Biochemist: The target is a DUF951 domain-containing protein, with this sequence: MEDKNFGLYDIVEMKKQHPCGTNRWKIVRMGADIRIKCEGCGHSVLLPRREFTRKMKKVLVKHEES

The starting binder is an antibody Fv: VH: QVQLVQSGAEVKKPGSSVKVSCKASGGTDRYYIFSWVRQAPGQGLEWMGWIIPFRGRTNYAQKFQGRVIITADESSNTAYMELNSLKSEDTAVYYCAKFEQLDDSSGYYDYAMVIGIWGQGTMVTVSS VL: DIVLTQTPLSLPVSLGDQASISCRSSQSVKGWFGGDALHWYLQKPGQSPKLLIYKASNRASGVPDRFSGSGSGTDFTLKISRVEAEDLGVYFCSQDVNWKSITFGAGTKLELK

Where do they meet?

Structural biologist: The site spans the target loops K16 to T22 and E39 to C41, and the strand G42 to P48. Binder residues carry HC or LC for heavy or light chain, unprefixed residues are the target's, and each chain is numbered sequentially. Every structure and change in binding here is predicted rather than measured.

Biochemist: What do HC Y31->G and HC A112->L do together?

Structural biologist: The pair is computed to be unfavorable. HC Y31 lies against G40, C41 and G42, while HC A112 grazes H43. Losing the ring may matter, but this design cannot be placed reliably, and neither substitution is isolated.

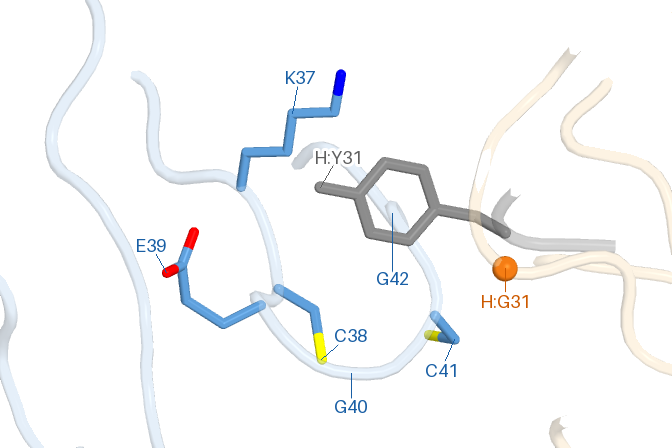
HC Y31->G near G40, C41 and G42, with the old side chain gray, the new orange and target residues blue. These views use one predicted model apiece and draw its polar contacts as dashes; the text counts only contacts that most of the models share.

Biochemist: And LC W32->Y?

Structural biologist: Predicted affinity hardly moves. Tryptophan rests on M14 and K16; tyrosine gives up M14 but keeps K16 and hydrogen-bonds to its backbone, perhaps an even trade.

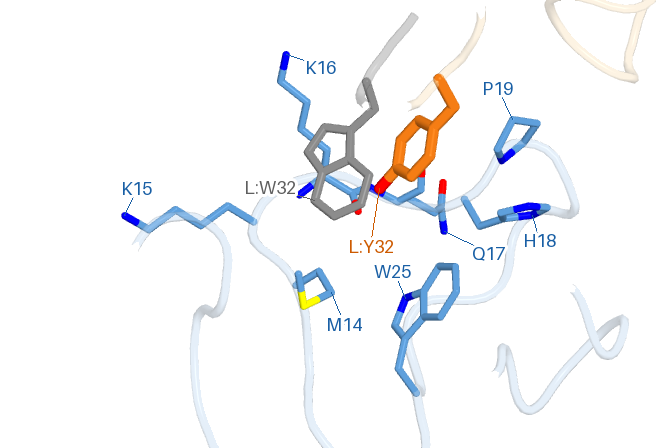
LC W32->Y beside M14 and K16.

Biochemist: What about HC R55->H?

Structural biologist: It is computed to be neutral. Histidine preserves arginine's G40 packing and hydrogen bond to the E39 backbone, and also bonds to the G40 backbone. Arginine's charge seems dispensable here.

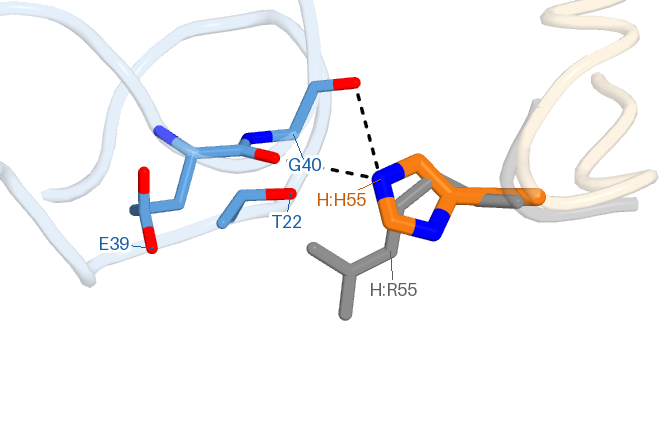
HC R55->H beside E39 and G40.

Biochemist: HC R55->S with HC Y109->L?

Structural biologist: Affinity is expected to stay similar. Serine lets go of E39 and G40, and leucine only brushes L46 and L47, whereas tyrosine rests on L46. These losses apparently cost little.

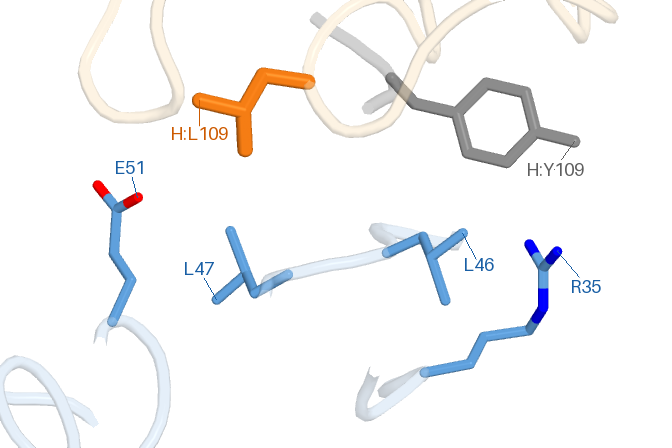
HC Y109->L near L46 and L47.

Biochemist: How about HC W50->R, HC Q101->Y, HC Y111->N and HC A112->Q?

Structural biologist: That design is expected to reduce affinity. The original residues touch C20, H43 and P19, and HC Q101 hydrogen-bonds to the S44 backbone. Without a trustworthy new pose, the cause remains open.

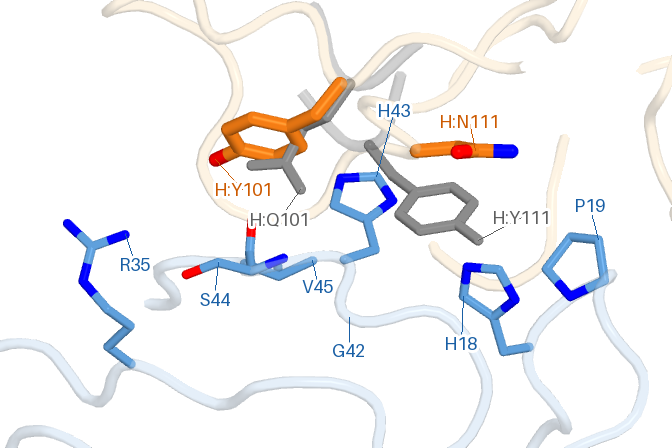
HC Q101->Y and HC Y111->N, laid onto the earlier design's pose, near P19, H43 and S44.

Biochemist: What does HC Y109->G do?

Structural biologist: It is computed to be neutral, so the starting design remains the current lead. Packing on L46 gives way to a hydrogen bond between their backbones. HC Y108 also reaches D33 and HC Y111 bonds to R35, possibly compensating.

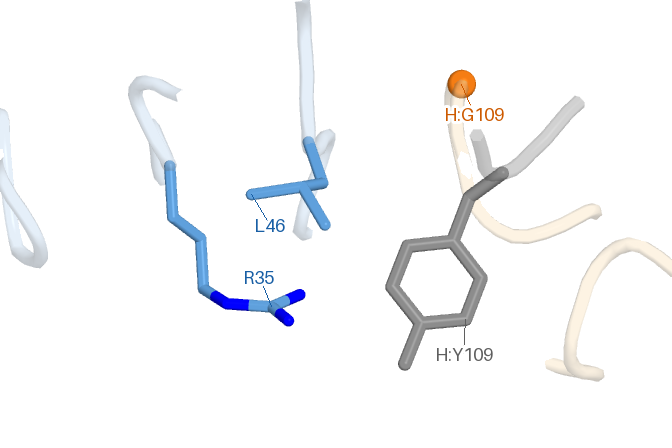
HC Y109->G near R35 and L46.

Biochemist: And HC Y111->E?

Structural biologist: This is computed to be favorable and becomes the current lead. Tyrosine sits against P19, whereas glutamate only skims H43 and V45, so the contacts don't explain the gain.

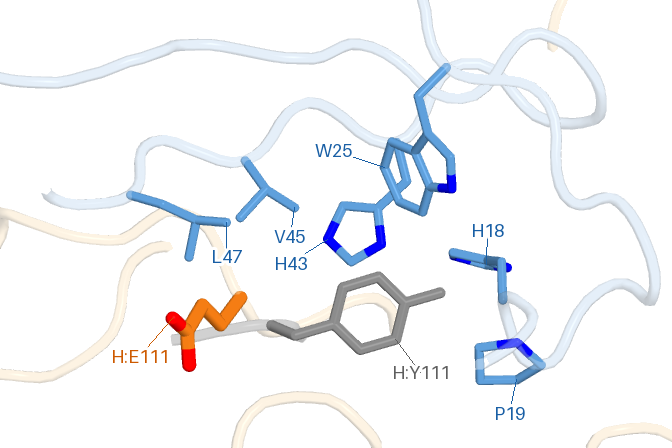
HC Y111->E near P19, H43 and V45.

Biochemist: From there, HC Q101->L?

Structural biologist: Affinity is expected to fall sharply. Glutamine lies against S44 and hydrogen-bonds to its backbone. Leucine's side chain cannot hydrogen-bond and may suit this strand poorly, though no reliable pose emerges.

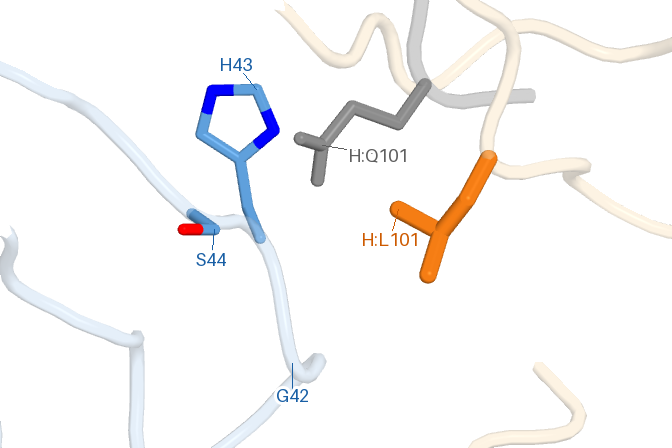
HC Q101->L with G42, H43 and S44.

Biochemist: What about HC M113->Y?

Structural biologist: It is computed to be unfavorable. Tyrosine retains methionine's H43 contact, adding packing and a backbone hydrogen bond at C41, and HC D29 gains a salt bridge to K37. However, HC R55 loses its bond to E39, and HC R57 its bonds to C20 and T22, which may outweigh the gains.

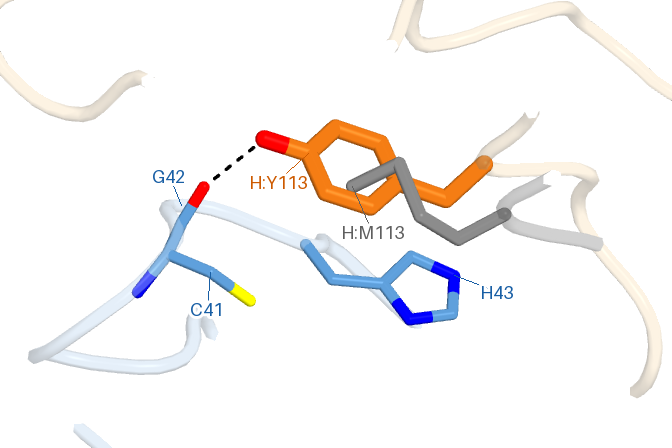
HC M113->Y beside C41, G42 and H43.

Biochemist: HC Y31->D, HC I52->V, HC Q101->R and LC D96->L?

Structural biologist: Together they are expected to reduce affinity. HC D31 trades the ring's packing on K37, C41 and G42 for a K37 salt bridge, and HC R101 loses the S44 hydrogen bond. Either could hurt. HC V52 still touches C41, while LC L96 drops a faint P19 contact.

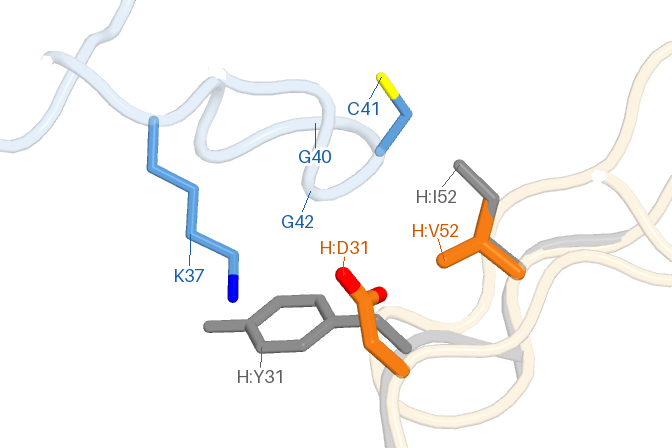
HC Y31->D and HC I52->V near K37 and C41, with the old binder laid onto the new pose.

Biochemist: What of HC R55->K, HC Y109->L, HC D110->Q and LC W99->S?

Structural biologist: That set is computed to be strongly unfavorable, and its pose is uncertain. The original HC residues bond to E39, rest on P48 and graze the strand, respectively. LC W99 covers H18, P19 and C20, which little serine could hardly do, making it a plausible but unproven cause.

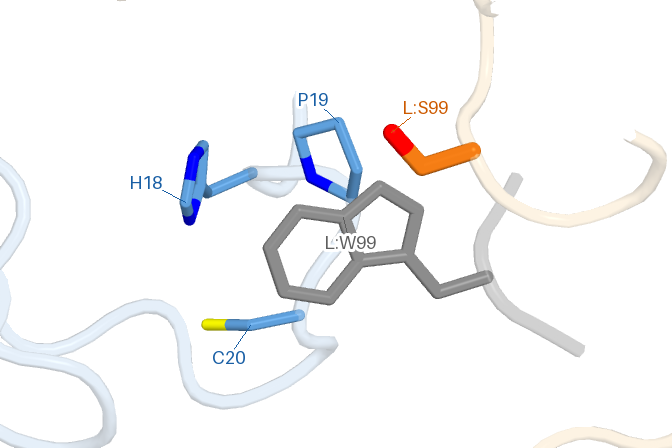
LC W99->S with H18, P19 and C20.

Biochemist: And HC I33->L, HC F54->Y, HC Y108->L and HC Y109->R?

Structural biologist: Predicted affinity is about level, and the current lead stands. HC R109 keeps the P48 contact and forms a salt bridge with D33, but HC L108 loses faint contacts and HC R55 its E39 bond. HC L33 still meets C41, and HC Y54 still brushes E39.

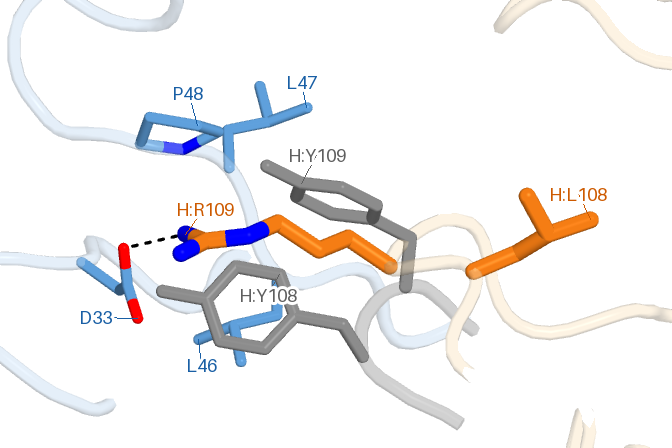
HC Y109->R and HC Y108->L near D33, L46 and P48.

Biochemist: How do HC Y32->I and HC R57->K fare?

Structural biologist: They are expected to enhance affinity, and both join the current lead. Neither residue at HC 32 holds a target contact. Lysine surrenders arginine's hydrogen bonds to the C20 backbone and T22, and HC R55 takes them over, leaving E39. The benefit may be indirect.

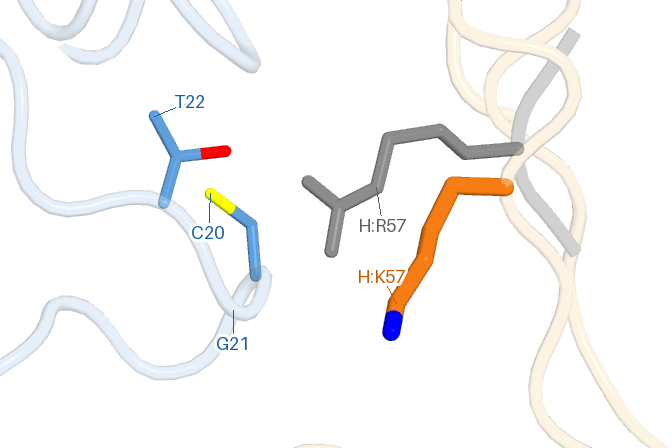
HC R57->K near C20, G21 and T22.

Biochemist: Then HC F54->Q?

Structural biologist: A large loss of affinity is predicted. Phenylalanine lies on G40, whereas glutamine finds no lasting contact. HC Y31 also loses K37, and HC R55 its C20 bond. Glycine leaves its backbone exposed, which probably suits a flat ring.

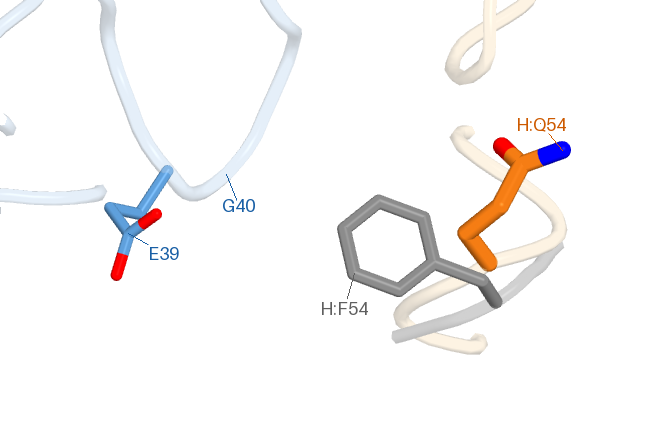
HC F54->Q near E39 and G40.

Biochemist: HC Q101->N with LC W32->Y?

Structural biologist: The pair is computed to be neutral and is not kept. The shorter asparagine loses the S44 hydrogen bond and settles on H43. Tyrosine keeps tryptophan's K16 and W25 contacts and spreads over Q17, H18 and P19, perhaps offsetting that loss.

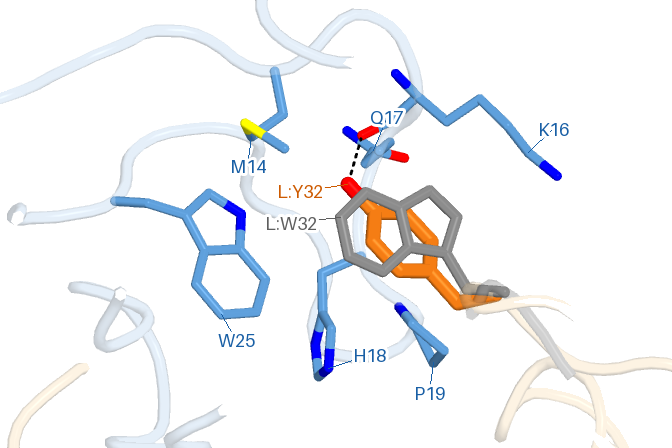
LC W32->Y with K16 to P19 and W25.

Biochemist: What about HC F54->H, HC R55->Y, HC Q101->T and LC W32->D?

Structural biologist: This design is expected to reduce affinity greatly. It replaces residues contacting G40, C20, T22, S44, K16 and W25 all at once. No dependable pose results, so the blame cannot be divided.

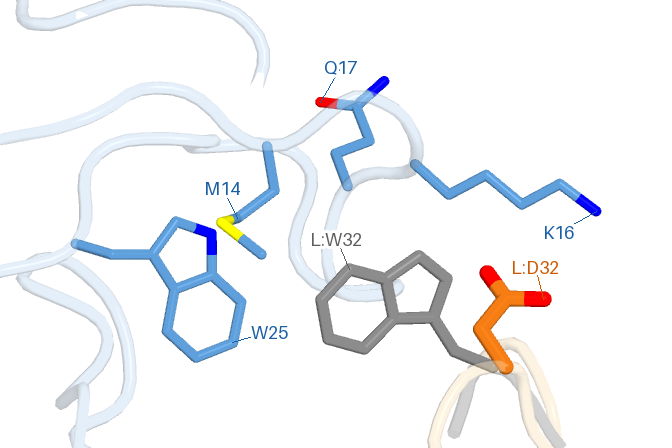
LC W32->D with K16 and W25.

Biochemist: And HC Q101->N, HC Y108->R, HC M113->Y and LC W32->Y?

Structural biologist: The combination is computed to be favorable and becomes the current lead. HC N101 keeps the S44 backbone bond and also bonds to the G42 backbone. HC R108, replacing a disengaged tyrosine, forms a salt bridge with D33 and leans on L46. HC Y113 extends from H43 to G42 and C41, bonding to the latter's backbone, while LC Y32 trades W25 for Q17 to P19. HC Y108->R is the substitution not seen before, but nothing isolates its effect.

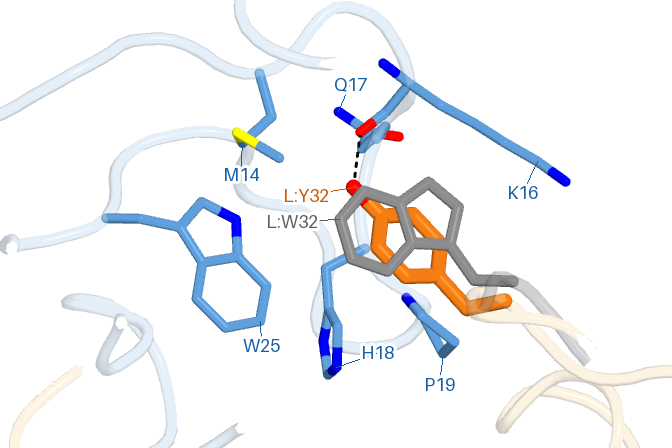
LC W32->Y beside K16, Q17, H18 and P19.

Biochemist: Which design is best overall?

Structural biologist: That one, computed to be far more favorable than the start, with moderate confidence in its interface. It carries HC Y32->I, HC R57->K, HC Q101->N, HC Y108->R, HC Y111->E, HC M113->Y and LC W32->Y: VH: QVQLVQSGAEVKKPGSSVKVSCKASGGTDRYIIFSWVRQAPGQGLEWMGWIIPFRGKTNYAQKFQGRVIITADESSNTAYMELNSLKSEDTAVYYCAKFENLDDSSGRYDEAYVIGIWGQGTMVTVSS VL: DIVLTQTPLSLPVSLGDQASISCRSSQSVKGYFGGDALHWYLQKPGQSPKLLIYKASNRASGVPDRFSGSGSGTDFTLKISRVEAEDLGVYFCSQDVNWKSITFGAGTKLELK

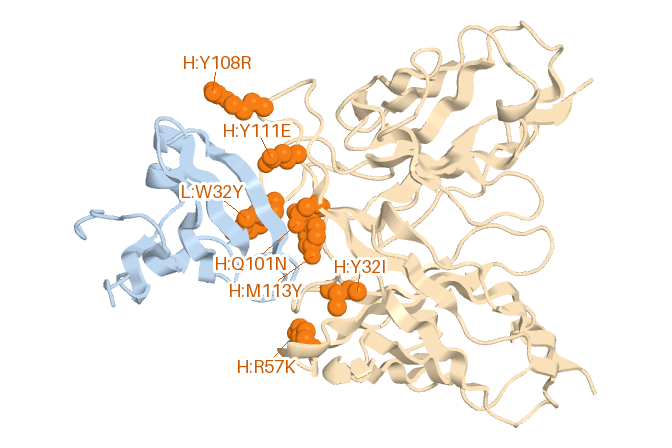
The final complex, with the target pale blue, the binder pale orange and side chains that differ from the start as orange spheres.

Biochemist: So what does this target want from a binder?

Structural biologist: The predictions favor aromatic rings over its loops: HC F54 on G40, HC Y31 around C41, LC Y32 along K16 to P19, and LC W99 over H18 to C20. Along the strand, LC F33 and HC Y109 cover hydrophobic residues, while an amide at HC 101 hydrogen-bonds to backbone. In the best model, complementary charges pair HC R108 with D33 and HC E111 with R35. HC 55 and HC 109 tolerate varied side chains, whereas HC Y113 is favored only in combination.

The clearest substitutions to avoid are HC Q101->L and HC F54->Q. The predictions also disfavor small or acidic replacements for HC Y31, LC W32 and LC W99, though that evidence comes only from combined substitutions.